Client: The target is the ascorbate-specific phosphotransferase enzyme IIB component, from Bacillota.
Target sequence: MANKRLTVLTVCGAGVGSSLMVKMNAEDILSKLGIKAKIINSDVTSAKGNTADILVTTMDIYKLIKDINVKQVVILDNPVSAKELEEKLIPAYEKALC
Starting antibody Fv, heavy chain then light chain, each numbered sequentially: VH: QVQLVQSGAEVKKPGESVKVSCKASGYTFTDDNMHWVRQAPGQGLEWMGWINPKKGYTQYNEKFKGRVTITADKSTSTAYMELSSLRSEDTAVYYCARVEDDDDYWGQGTTVTVSS VL: DIQMTQSPSSLSASVGDRVTITCKASQNVVKFLAWYQQKPGKAPKLLISSASTLASGVPSRFSGSGSGTDFTLTISSLQPEDFATYFCQQDRRYLITFGQGTKVEIK

A model of the two together, with the target as the first chain:
């Protein structure tokens, strides 16, 4: 019942739409599991200005921000796949809580 | 400031249903999950389920799946728990609860008595 | 389902005693373990979340430890207001299960 609320930062692709889509999917996945999280989306140029526990991104974007200070990194091959996001985000979220 | 106010005590017969309400105030109702927990006389705590009021998602304790329905009305900031096919062992105090990572708020409890 | 077993079921202690309550999970719950206090006729109150994090306003005489399957709640110096029943609770992977409770009586 009493879970710590973590911050998830989504930075996927050059377009704002991909990062927003990943945010929406992450909100849906985590809320279906009863997990309360703060989820923010960003472009690559603003990413390091955010404070977050978990970064959700793609490999090509991660190479540009690899020194970002987060507890966990989730690399998506297909940023619009809710299935891939669920499979990778949930274990990362559990690990970040530890 | 944060308050959870539950509906009054209920006396029911076996086979009937009961619907308990939990009206929230002092926070944004859609920001947090609402849990339902019951306690039979002299017994421990038993989690029944939760609802996400923003999206309507629910999760139930498997023991109660098929008999319990948890709903939320965003317009009145009220959560509901309905338990059907009541039996004498459903006699308990029923609580709603909102729990953050370092803070918790509980309703006052609703006594449901199931007897013939 | 994950079963939570508390020990002891009840205990009696004097004011100032160190009290230890254990909670064992049937499966690994990592650190997704909370402790609640309940006084007669009252709703439960959160004491500890994530195995060891004190909830807001909880006195520092309460502490929690453990991970995996074995967890401990400790009251370093029992006070008269600590007469209550204590419950552990796990919430790993969408399921919530309470332990059966430990009643602490003050002599």
């Amino acid at each position: 019942m009493a879970n710590k609320r973590l911050t998830v930062l989504t930075v996927c692709g050059a377009g704002v739409g991909s990062s927003l889509m990943v945010k929406m999917n992450a909100e849906d996945i985590l809320s279906k599991l009863g997990i309360k999280a703060k989820i923010i989306n960003s472009d690559v140029t603003s990413a390091k200005g955010n404070t977050a526990d978990i970064l959700v991104t793609t490999m090509d974007i991660y190479k540009l921000i690899k020194d970002i200070n987060v507890k966990q990194v989730v690399i998506l091959d297909n940023p619009v796949s809710a299935k891939e996001l669920e499979e990778k985000l949930i274990p990362a979220y559990e690990k970040a809580l530890c | 400031q944060v308050q959870l106010v539950q509906s009054g005590a209920e006396v029911k017969k076996p086979g009937e249903s009961v619907k308990v309400s939990c009206k929230a105030s002092g926070y944004t109702f859609t920001d947090d999950n609402m849990h339902w927990v019951r306690q039979a006389p002299g017994q421990g705590l038993e989690w029944m389920g939760w609802i996400n009021p923003k999206k309507g998602y629910t999760q139930y304790n498997e023991k109660f799946k098929g008999r319990v329905t948890i709903t939320a009305d965003k317009s009145t900031s009220t959560a509901y728990m309905e338990l059907s096919s009541l039996r004498s062992e459903d006699t308990a105090v029923y609580y709603c609860a909102r729990v953050e990572d370092d803070d918790d708020y509980w309703g006052q409890g609703t006594t449901v008595t199931v007897s013939s | 389902d994950i079963q939570m077993t508390q020990s002891p079921s009840s205990l009696s202690a004097s004011v100032g005693d160190r009290v230890t309550i254990t909670c064992k999970a049937s499966q690994n719950v990592v650190k997704f373990l909370a402790w609640y206090q309940q006084k007669p006729g009252k709703a439960p109150k959160l004491l500890i979340s994530s195995a060891s994090t004190l909830a807001s306003g909880v006195p520092s005489r309460f502490s929690g430890s453990g991970s995996g399957t074995d967890f401990t709640l400790t009251i370093s110096s029992l006070q008269p207001e600590d007469f209550a029943t204590y419950f552990c609770q796990q919430d790993r992977r969408y399921l919530i299960t309470f332990g059966q409770g430990t009643k602490v009586e003050i002599k």
Every structure and every binding effect discussed here is computed, not measured. Take heavy-chain W50L with heavy-chain A97D. W50, in CDR-H2, packs on the target's K32, L33 and G34; A97, in CDR-H3, only grazes the target's M1. What is this pair predicted to do to affinity for the target?

Consultant: Reduce it, by a wide margin. The starting design remains the parent sequence, meaning the best design so far. The model places neither new side chain reliably, so there are no new contacts to read. One plausible cause is the negative charge that D97 brings close to M1, a greasy residue, but the two mutations can't be separated.

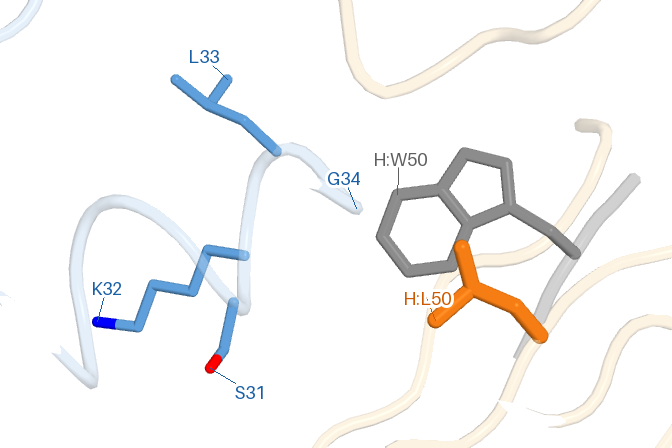
Heavy-chain W50L, with the old side chain in gray, the new one in orange and the target's S31, K32, L33 and G34 in blue. The close-ups each come from a single predicted structure, whose polar contacts are dashed; the text goes by what most predictions agree on, which may be fewer bonds.

Client: Now light-chain R93N, a single mutation in CDR-L3. R93 forms a salt bridge with the target's E94. Is the complex predicted to get stronger or weaker?

Consultant: Neither; predicted binding stays about level, and the parent sequence is kept. N93 has no lasting contact with the target, while light-chain F32 picks up packing on the target's N3. Light-chain R92 also pairs with E94 in the parent sequence, which may be why losing one arginine costs so little.

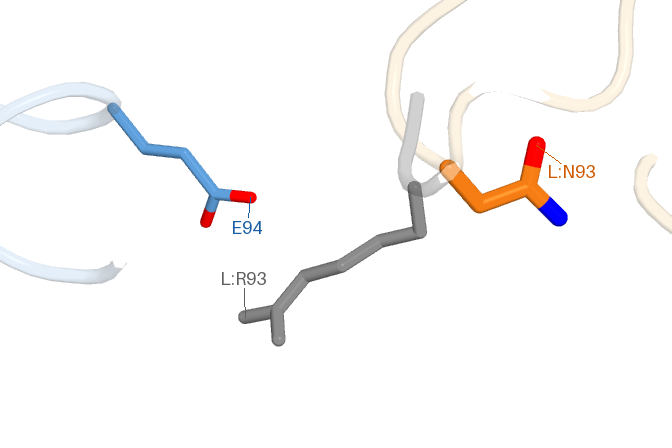
Light-chain R93N beside the target's E94.

Client: Consider a triple mutant: heavy-chain D32K, heavy-chain A97I and light-chain I96L. D32, in CDR-H1, has a salt bridge with the target's K36. A97 grazes M1, and I96, in CDR-L3, packs on M1. On the predictions, would you keep it or drop it?

Consultant: Drop it; predicted binding suffers badly, and the parent sequence stands. None of the three new side chains gets a trustworthy position. D32K probably hurts, since it swaps an attraction to the positively charged K36 for a repulsion, though the other two mutations may share the blame.

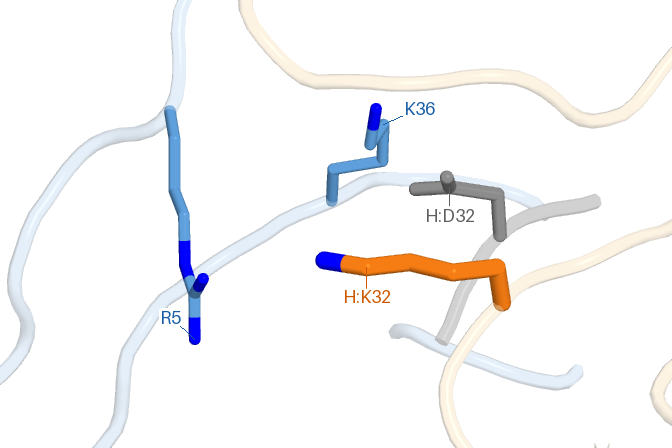
Heavy-chain D32K near the target's R5 and K36.

Client: Light-chain Y94F is a small change in CDR-L3. Y94 packs on the target's L33. Does the predicted affinity stay intact?

Consultant: Yes, it is about the same, and the parent sequence doesn't change. F94 packs on L33 just as Y94 does. The aromatic ring is kept, and Y94 shows no hydrogen bond to the target that could be lost with its hydroxyl.

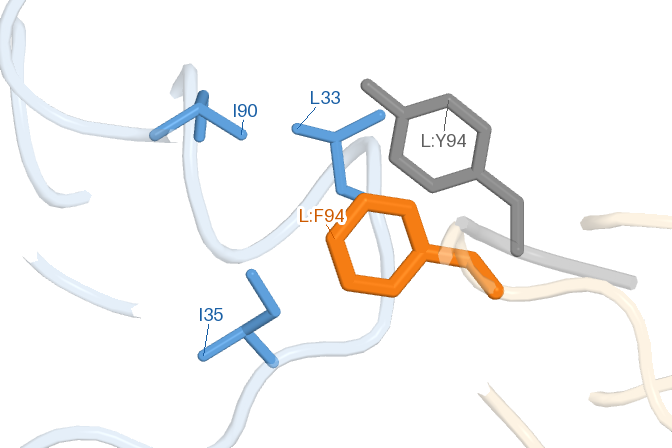
Light-chain Y94F with the target's L33, I35 and I90.

Client: Suppose we swap in heavy-chain K55I together with light-chain F32S. K55, in CDR-H2, has a salt bridge with the target's D28, and F32, in CDR-L1, packs on the target's E94 and L97. Does the binder hold onto the target any differently in the predictions?

Consultant: Yes, it loses much of its predicted hold, so the parent sequence is retained. Neither replacement can be positioned with confidence. Isoleucine can't pair with the negative D28, which probably matters, but F32S changes at the same time and may contribute.

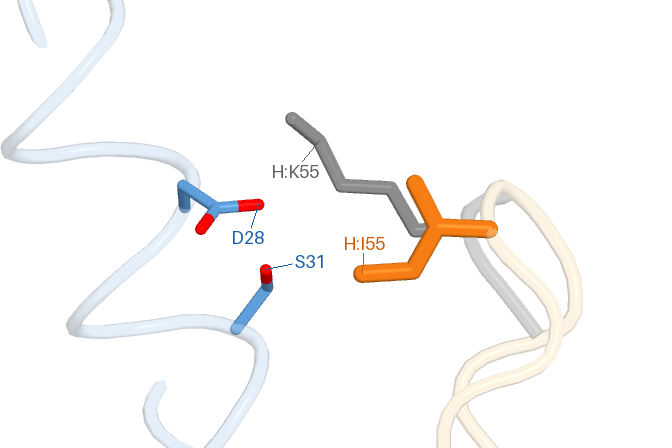
Heavy-chain K55I laid onto the earlier design's pose, near the target's D28 and S31.

Client: True or false: with heavy-chain V99T and light-chain R93Y, the binder is predicted to bind less well than the parent sequence. V99, in CDR-H3, packs on the target's M1 and A2, and its backbone hydrogen-bonds to K36. R93 has its salt bridge with E94.

Consultant: False; it is predicted to bind about as well, though no better, so the parent sequence stays. T99 still packs on M1 and A2, and its side chain now hydrogen-bonds to the backbone of M1. Y93 makes only slight contact with E94. Threonine is close to valine in size, which may explain why the packing survives.

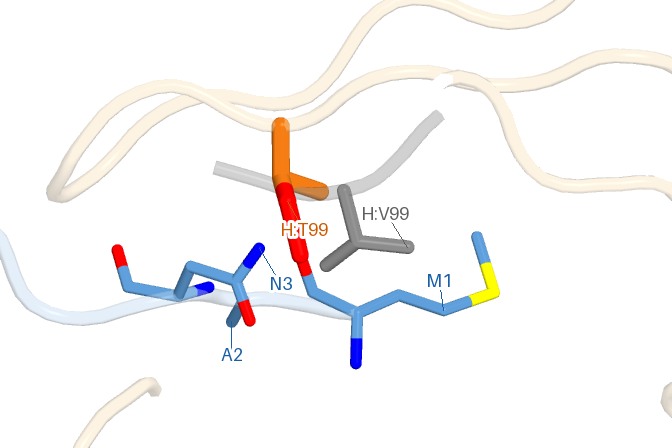
Heavy-chain V99T with the target's M1, A2 and N3.

Client: What about heavy-chain Y57D with heavy-chain D101V? Y57, in CDR-H2, hydrogen-bonds to the target's D28 and packs on D28, S31 and K32. D101, in CDR-H3, packs on K4, and its side chain hydrogen-bonds to the backbone of R5. What happens to predicted affinity?

Consultant: It falls, and the parent sequence is unchanged. The model is unsure where both new side chains go. D57 lacks the tyrosine ring and puts a negative charge near the negative D28, a likely penalty. Any share due to D101V remains unknown.

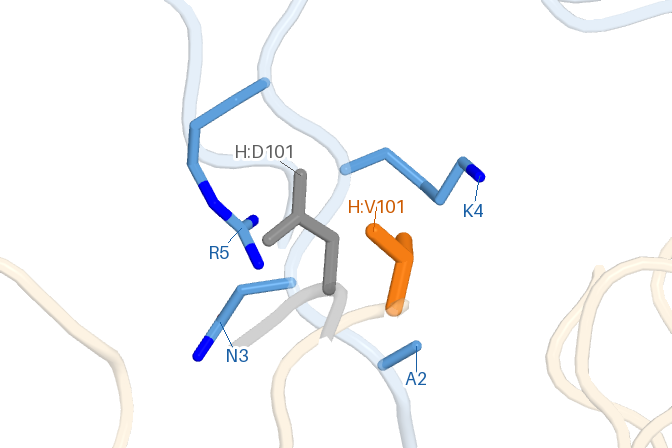
Heavy-chain D101V with the target's A2, N3, K4 and R5.

Client: Does heavy-chain V99L with light-chain R92S strengthen or weaken the predicted complex? V99 has the contacts with M1, A2 and K36 already described, and R92, in CDR-L3, forms a salt bridge with E94.

Consultant: Neither, to any real extent, and the parent sequence is kept. L99 has a backbone-to-backbone hydrogen bond with M1, while S92 just brushes L97. Heavy-chain H35 and W106 lose their packing on M1, but heavy-chain D101 gains a backbone-to-backbone hydrogen bond with A2, and light-chain F32 gains contacts with N3. These gains may offset the losses.

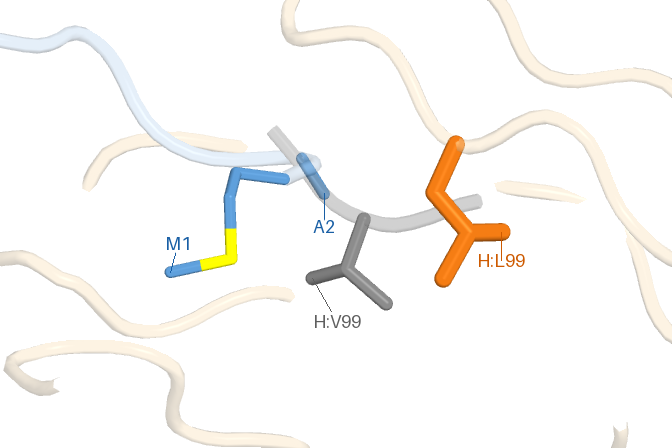
Heavy-chain V99L with the target's M1 and A2.

Client: Here is another triple: heavy-chain N33Y, heavy-chain E100I and light-chain F32R. The side chain of N33, in CDR-H1, hydrogen-bonds to the backbone of the target's G34. E100, in CDR-H3, has only faint contact with A2, N3, R5 and K36, and F32 packs on E94 and L97. Keep it or drop it?

Consultant: Either way; predicted binding hardly shifts, so the parent sequence remains. Y33 hydrogen-bonds to the backbone of S31 and packs on G34, I35 and K36. I100 packs on K36, and R32 still packs on L97. The larger surface of Y33 may make up for contacts lost elsewhere, such as heavy-chain W50 on K32.

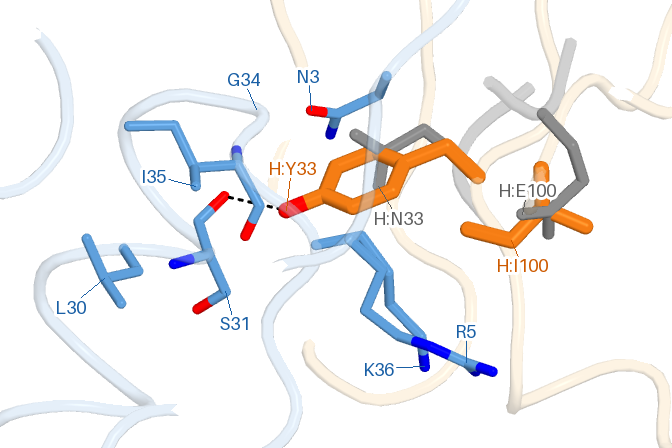
Heavy-chain N33Y and E100I with the target's N3, R5, L30, S31, G34, I35 and K36.

Client: Take heavy-chain W50L, light-chain V30L and light-chain F32H together. W50 packs on K32, L33 and G34. V30, in CDR-L1, packs on the target's C98, and F32 packs on E94 and L97. Is predicted affinity left intact?

Consultant: No, it drops, and the parent sequence holds its place. No dependable position emerges for any of the three replacements. The contacts don't settle the cause, particularly since arginine at light-chain position 32 is tolerated in the previous triple.

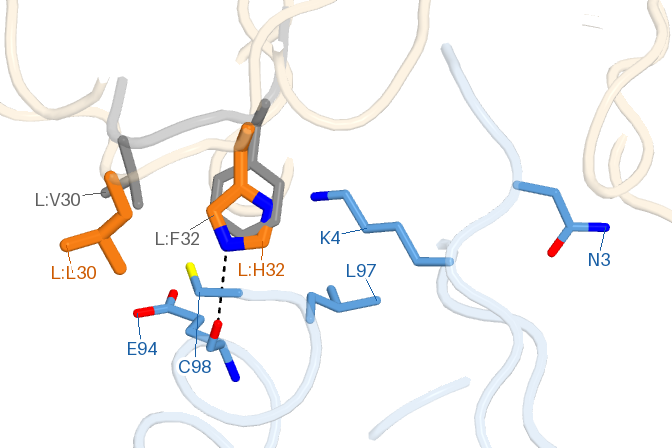
Light-chain F32H and V30L with the target's N3, K4, E94, L97 and C98.

Client: Heavy-chain Y57T is a single mutation at the tyrosine that touches D28, S31 and K32. Does the binder hold on any differently in the predictions?

Consultant: Yes, it loses a great deal of predicted hold, and the parent sequence is retained. The model has no settled placement for T57. Threonine can still form hydrogen bonds, but it has no aromatic ring and much less surface for packing, which is probably what costs it.

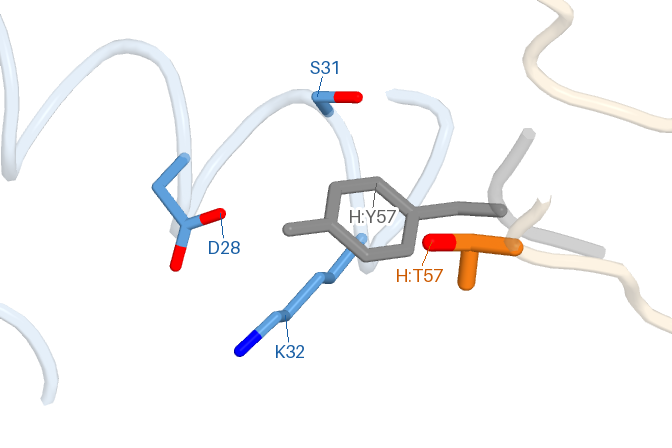
Heavy-chain Y57T with the target's D28, S31 and K32.

Client: True or false: heavy-chain K55G, light-chain S49E and light-chain R93L together make a binder predicted to be worse than the parent sequence. K55 pairs with D28, S49 is a framework residue packing on A2, and R93 pairs with E94.

Consultant: True, it is predicted to bind far less well, so the parent sequence stays. The new side chains have no reliable pose. Glycine removes the positive charge facing D28, a likely loss. Giving up the R93 salt bridge looks a weaker explanation, since R93N alone is tolerated, and S49E remains untested by itself.

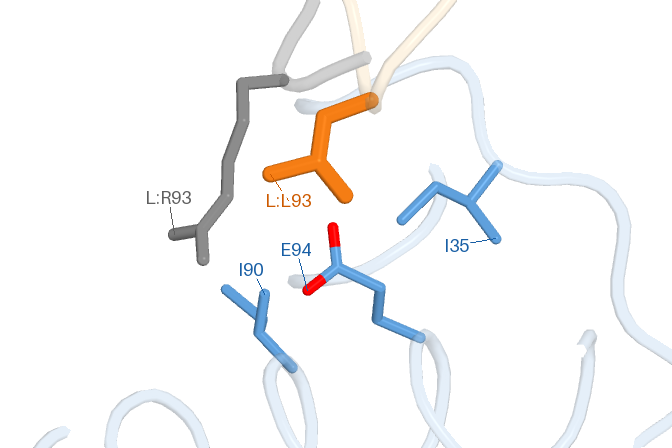
Light-chain R93L with the target's I35, I90 and E94.

Client: And heavy-chain Y57K, alone? The same contacts with D28, S31 and K32 are at stake. What is the predicted effect on affinity?

Consultant: A large reduction; the parent sequence is unchanged. K57 can't be placed confidently either. Lysine could in principle attract D28, so charge doesn't appear to substitute for the tyrosine ring here.

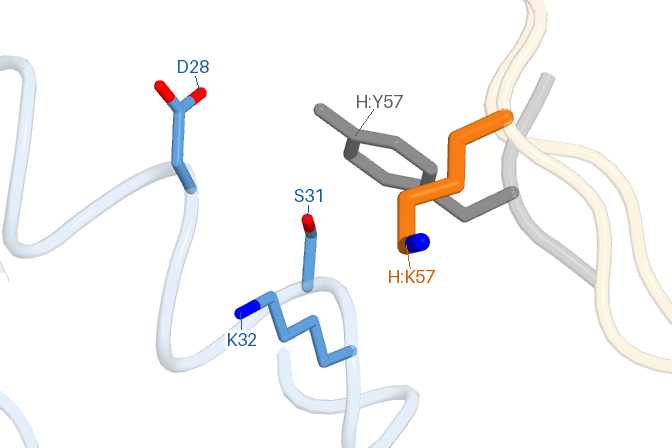
Heavy-chain Y57K with the target's D28, S31 and K32.

Client: Consider heavy-chain N52D, light-chain D91N and light-chain Y94R. N52, in CDR-H2, merely skims S31. The side chain of D91, in CDR-L3, hydrogen-bonds to the backbone of M1, and Y94 packs on L33. Is the predicted complex stronger or weaker?

Consultant: Stronger, so all three mutations carry forward into a new parent sequence. D52 hydrogen-bonds to S31 and forms a salt bridge with K36, N91 packs on M1, and R94 still packs on L33. A negative side chain meeting the positive K36 is a likely benefit, but the three mutations arrive together and none can claim the gain.

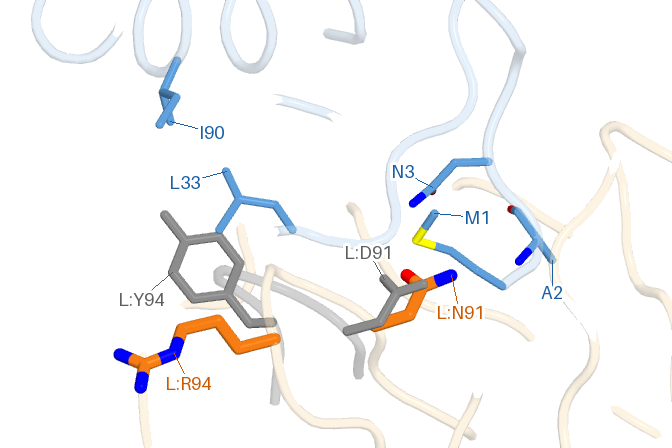
Light-chain D91N and Y94R with the target's M1, A2, N3, L33 and I90.

Client: On that parent sequence, try light-chain K31I. K31, in CDR-L1, has no steady contact with the target. Keep the mutant or drop it?

Consultant: Keep it; predicted binding improves, and I31 joins the parent sequence. The new side chain packs on C98. Isoleucine is greasy and suits this contact, whereas the charged lysine had no partner. As a single mutation, it can be given the predicted gain.

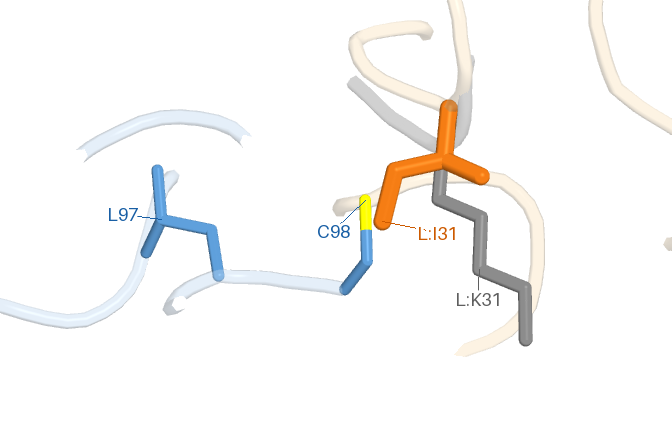
Light-chain K31I with the target's L97 and C98.

Client: Next, heavy-chain D32Y with heavy-chain W50S. In the current parent sequence D32 has its salt bridge with the target's R5 rather than K36, and W50 still packs on K32, L33 and G34. Does predicted affinity stay intact?

Consultant: No, it actually increases, and both mutations enter the parent sequence. Y32 packs on R5, while S50 has no steady contact. Nearby, heavy-chain K54 now packs on E27 and K55 on D28; on the light chain, L46 and S49 lose A2, and R93 loses E94. The contacts don't show which mutation helps, only that the pair can do without the tryptophan's packing.

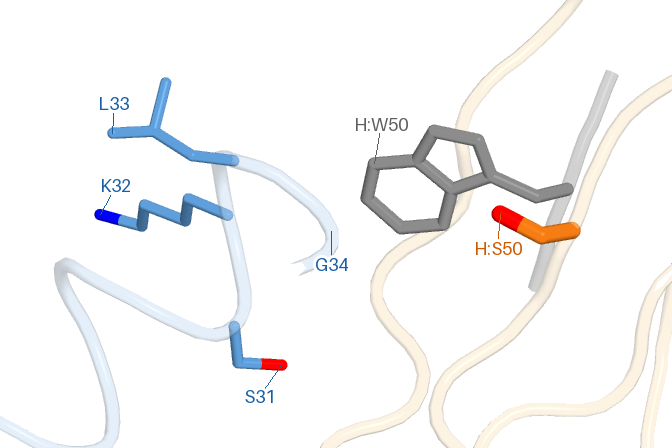
Heavy-chain W50S with the target's S31, K32, L33 and G34.

Client: Now heavy-chain Y32D, heavy-chain K54E and light-chain N91D. Y32 packs on R5. K54, in CDR-H2, packs on E27 and forms a salt bridge with it. N91 hydrogen-bonds to N3 and to the backbone of M1 and A2. Does the binder hold on any differently in the predictions?

Consultant: Yes, it loses some predicted hold, so the parent sequence keeps Y32, K54 and N91. D32 regains a salt bridge with R5, E54 forms one with K36, and D91 keeps the hydrogen bonds to M1, A2 and N3. Reversing the charge at position 54 gives up the attraction to the negative E27, a possible cause, but the three mutations aren't separated.

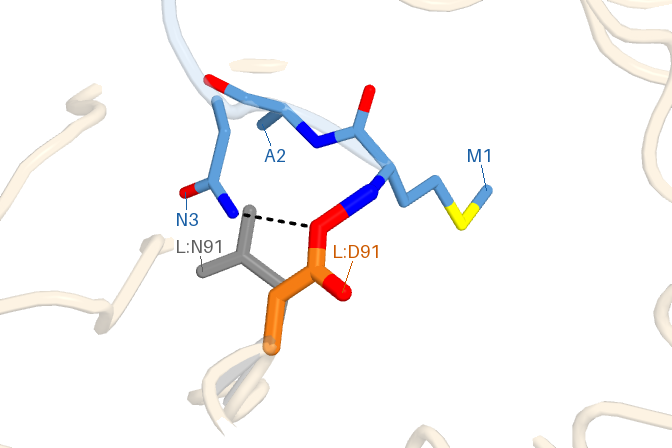
Light-chain N91D with the target's M1, A2 and N3.

Client: Which sequence is the overall best, then?

Consultant: The parent sequence as it now stands, with heavy-chain D32Y, W50S and N52D and light-chain K31I, D91N and Y94R. It is predicted to bind far better than the starting design.
Final sequence: VH: QVQLVQSGAEVKKPGESVKVSCKASGYTFTDYNMHWVRQAPGQGLEWMGSIDPKKGYTQYNEKFKGRVTITADKSTSTAYMELSSLRSEDTAVYYCARVEDDDDYWGQGTTVTVSS VL: DIQMTQSPSSLSASVGDRVTITCKASQNVVIFLAWYQQKPGKAPKLLISSASTLASGVPSRFSGSGSGTDFTLTISSLQPEDFATYFCQQNRRRLITFGQGTKVEIK

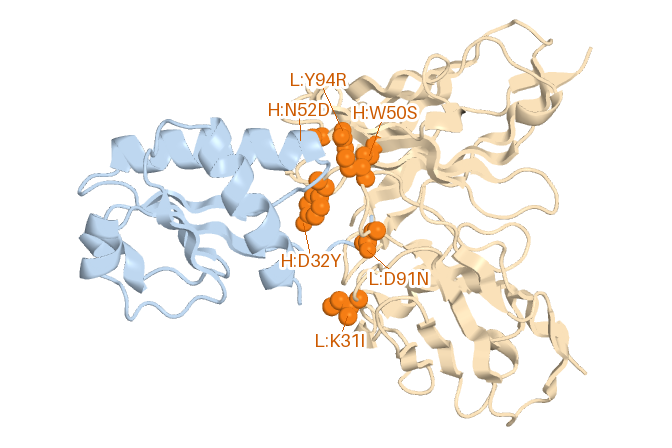
The whole final complex, with the target in pale blue, the binder in pale orange and the side chains that differ from the start as orange spheres.

Client: What does this target want from a binder?

Consultant: The predictions favor matching its charges and filling its greasy spots. The firmest lesson is heavy-chain Y57: threonine or lysine alone costs a great deal, so keep the tyrosine against D28, S31 and K32. Light-chain position 31 favors a greasy side chain against C98, also shown by a single mutation.

Other lessons are less certain, because mutations came together. Heavy-chain K55 should probably stay positive to face D28, as both mutants lacking that charge fall far. K54 likely suits E27 in the same way. A negative residue at heavy-chain position 52 looks useful against K36 and S31. At heavy-chain position 32, tyrosine packs on R5 in the best design, while lysine, close to R5 and K36, is best avoided.

Some positions are forgiving. Light-chain R93 can lose its salt bridge, light-chain position 94 accepts phenylalanine and appears to accept arginine, and heavy-chain position 99 tolerates threonine or leucine in the pairs tried. Heavy-chain position 50 doesn't need tryptophan, since serine sits in the best design, although both combinations containing leucine do poorly. Around M1, the final model relies mostly on greasy or aromatic side chains, including heavy-chain V37, V99 and W106 and light-chain I96 and F98. Above all, avoid placing like charges together, and don't trade away the Y57 ring for a charge or a small polar group.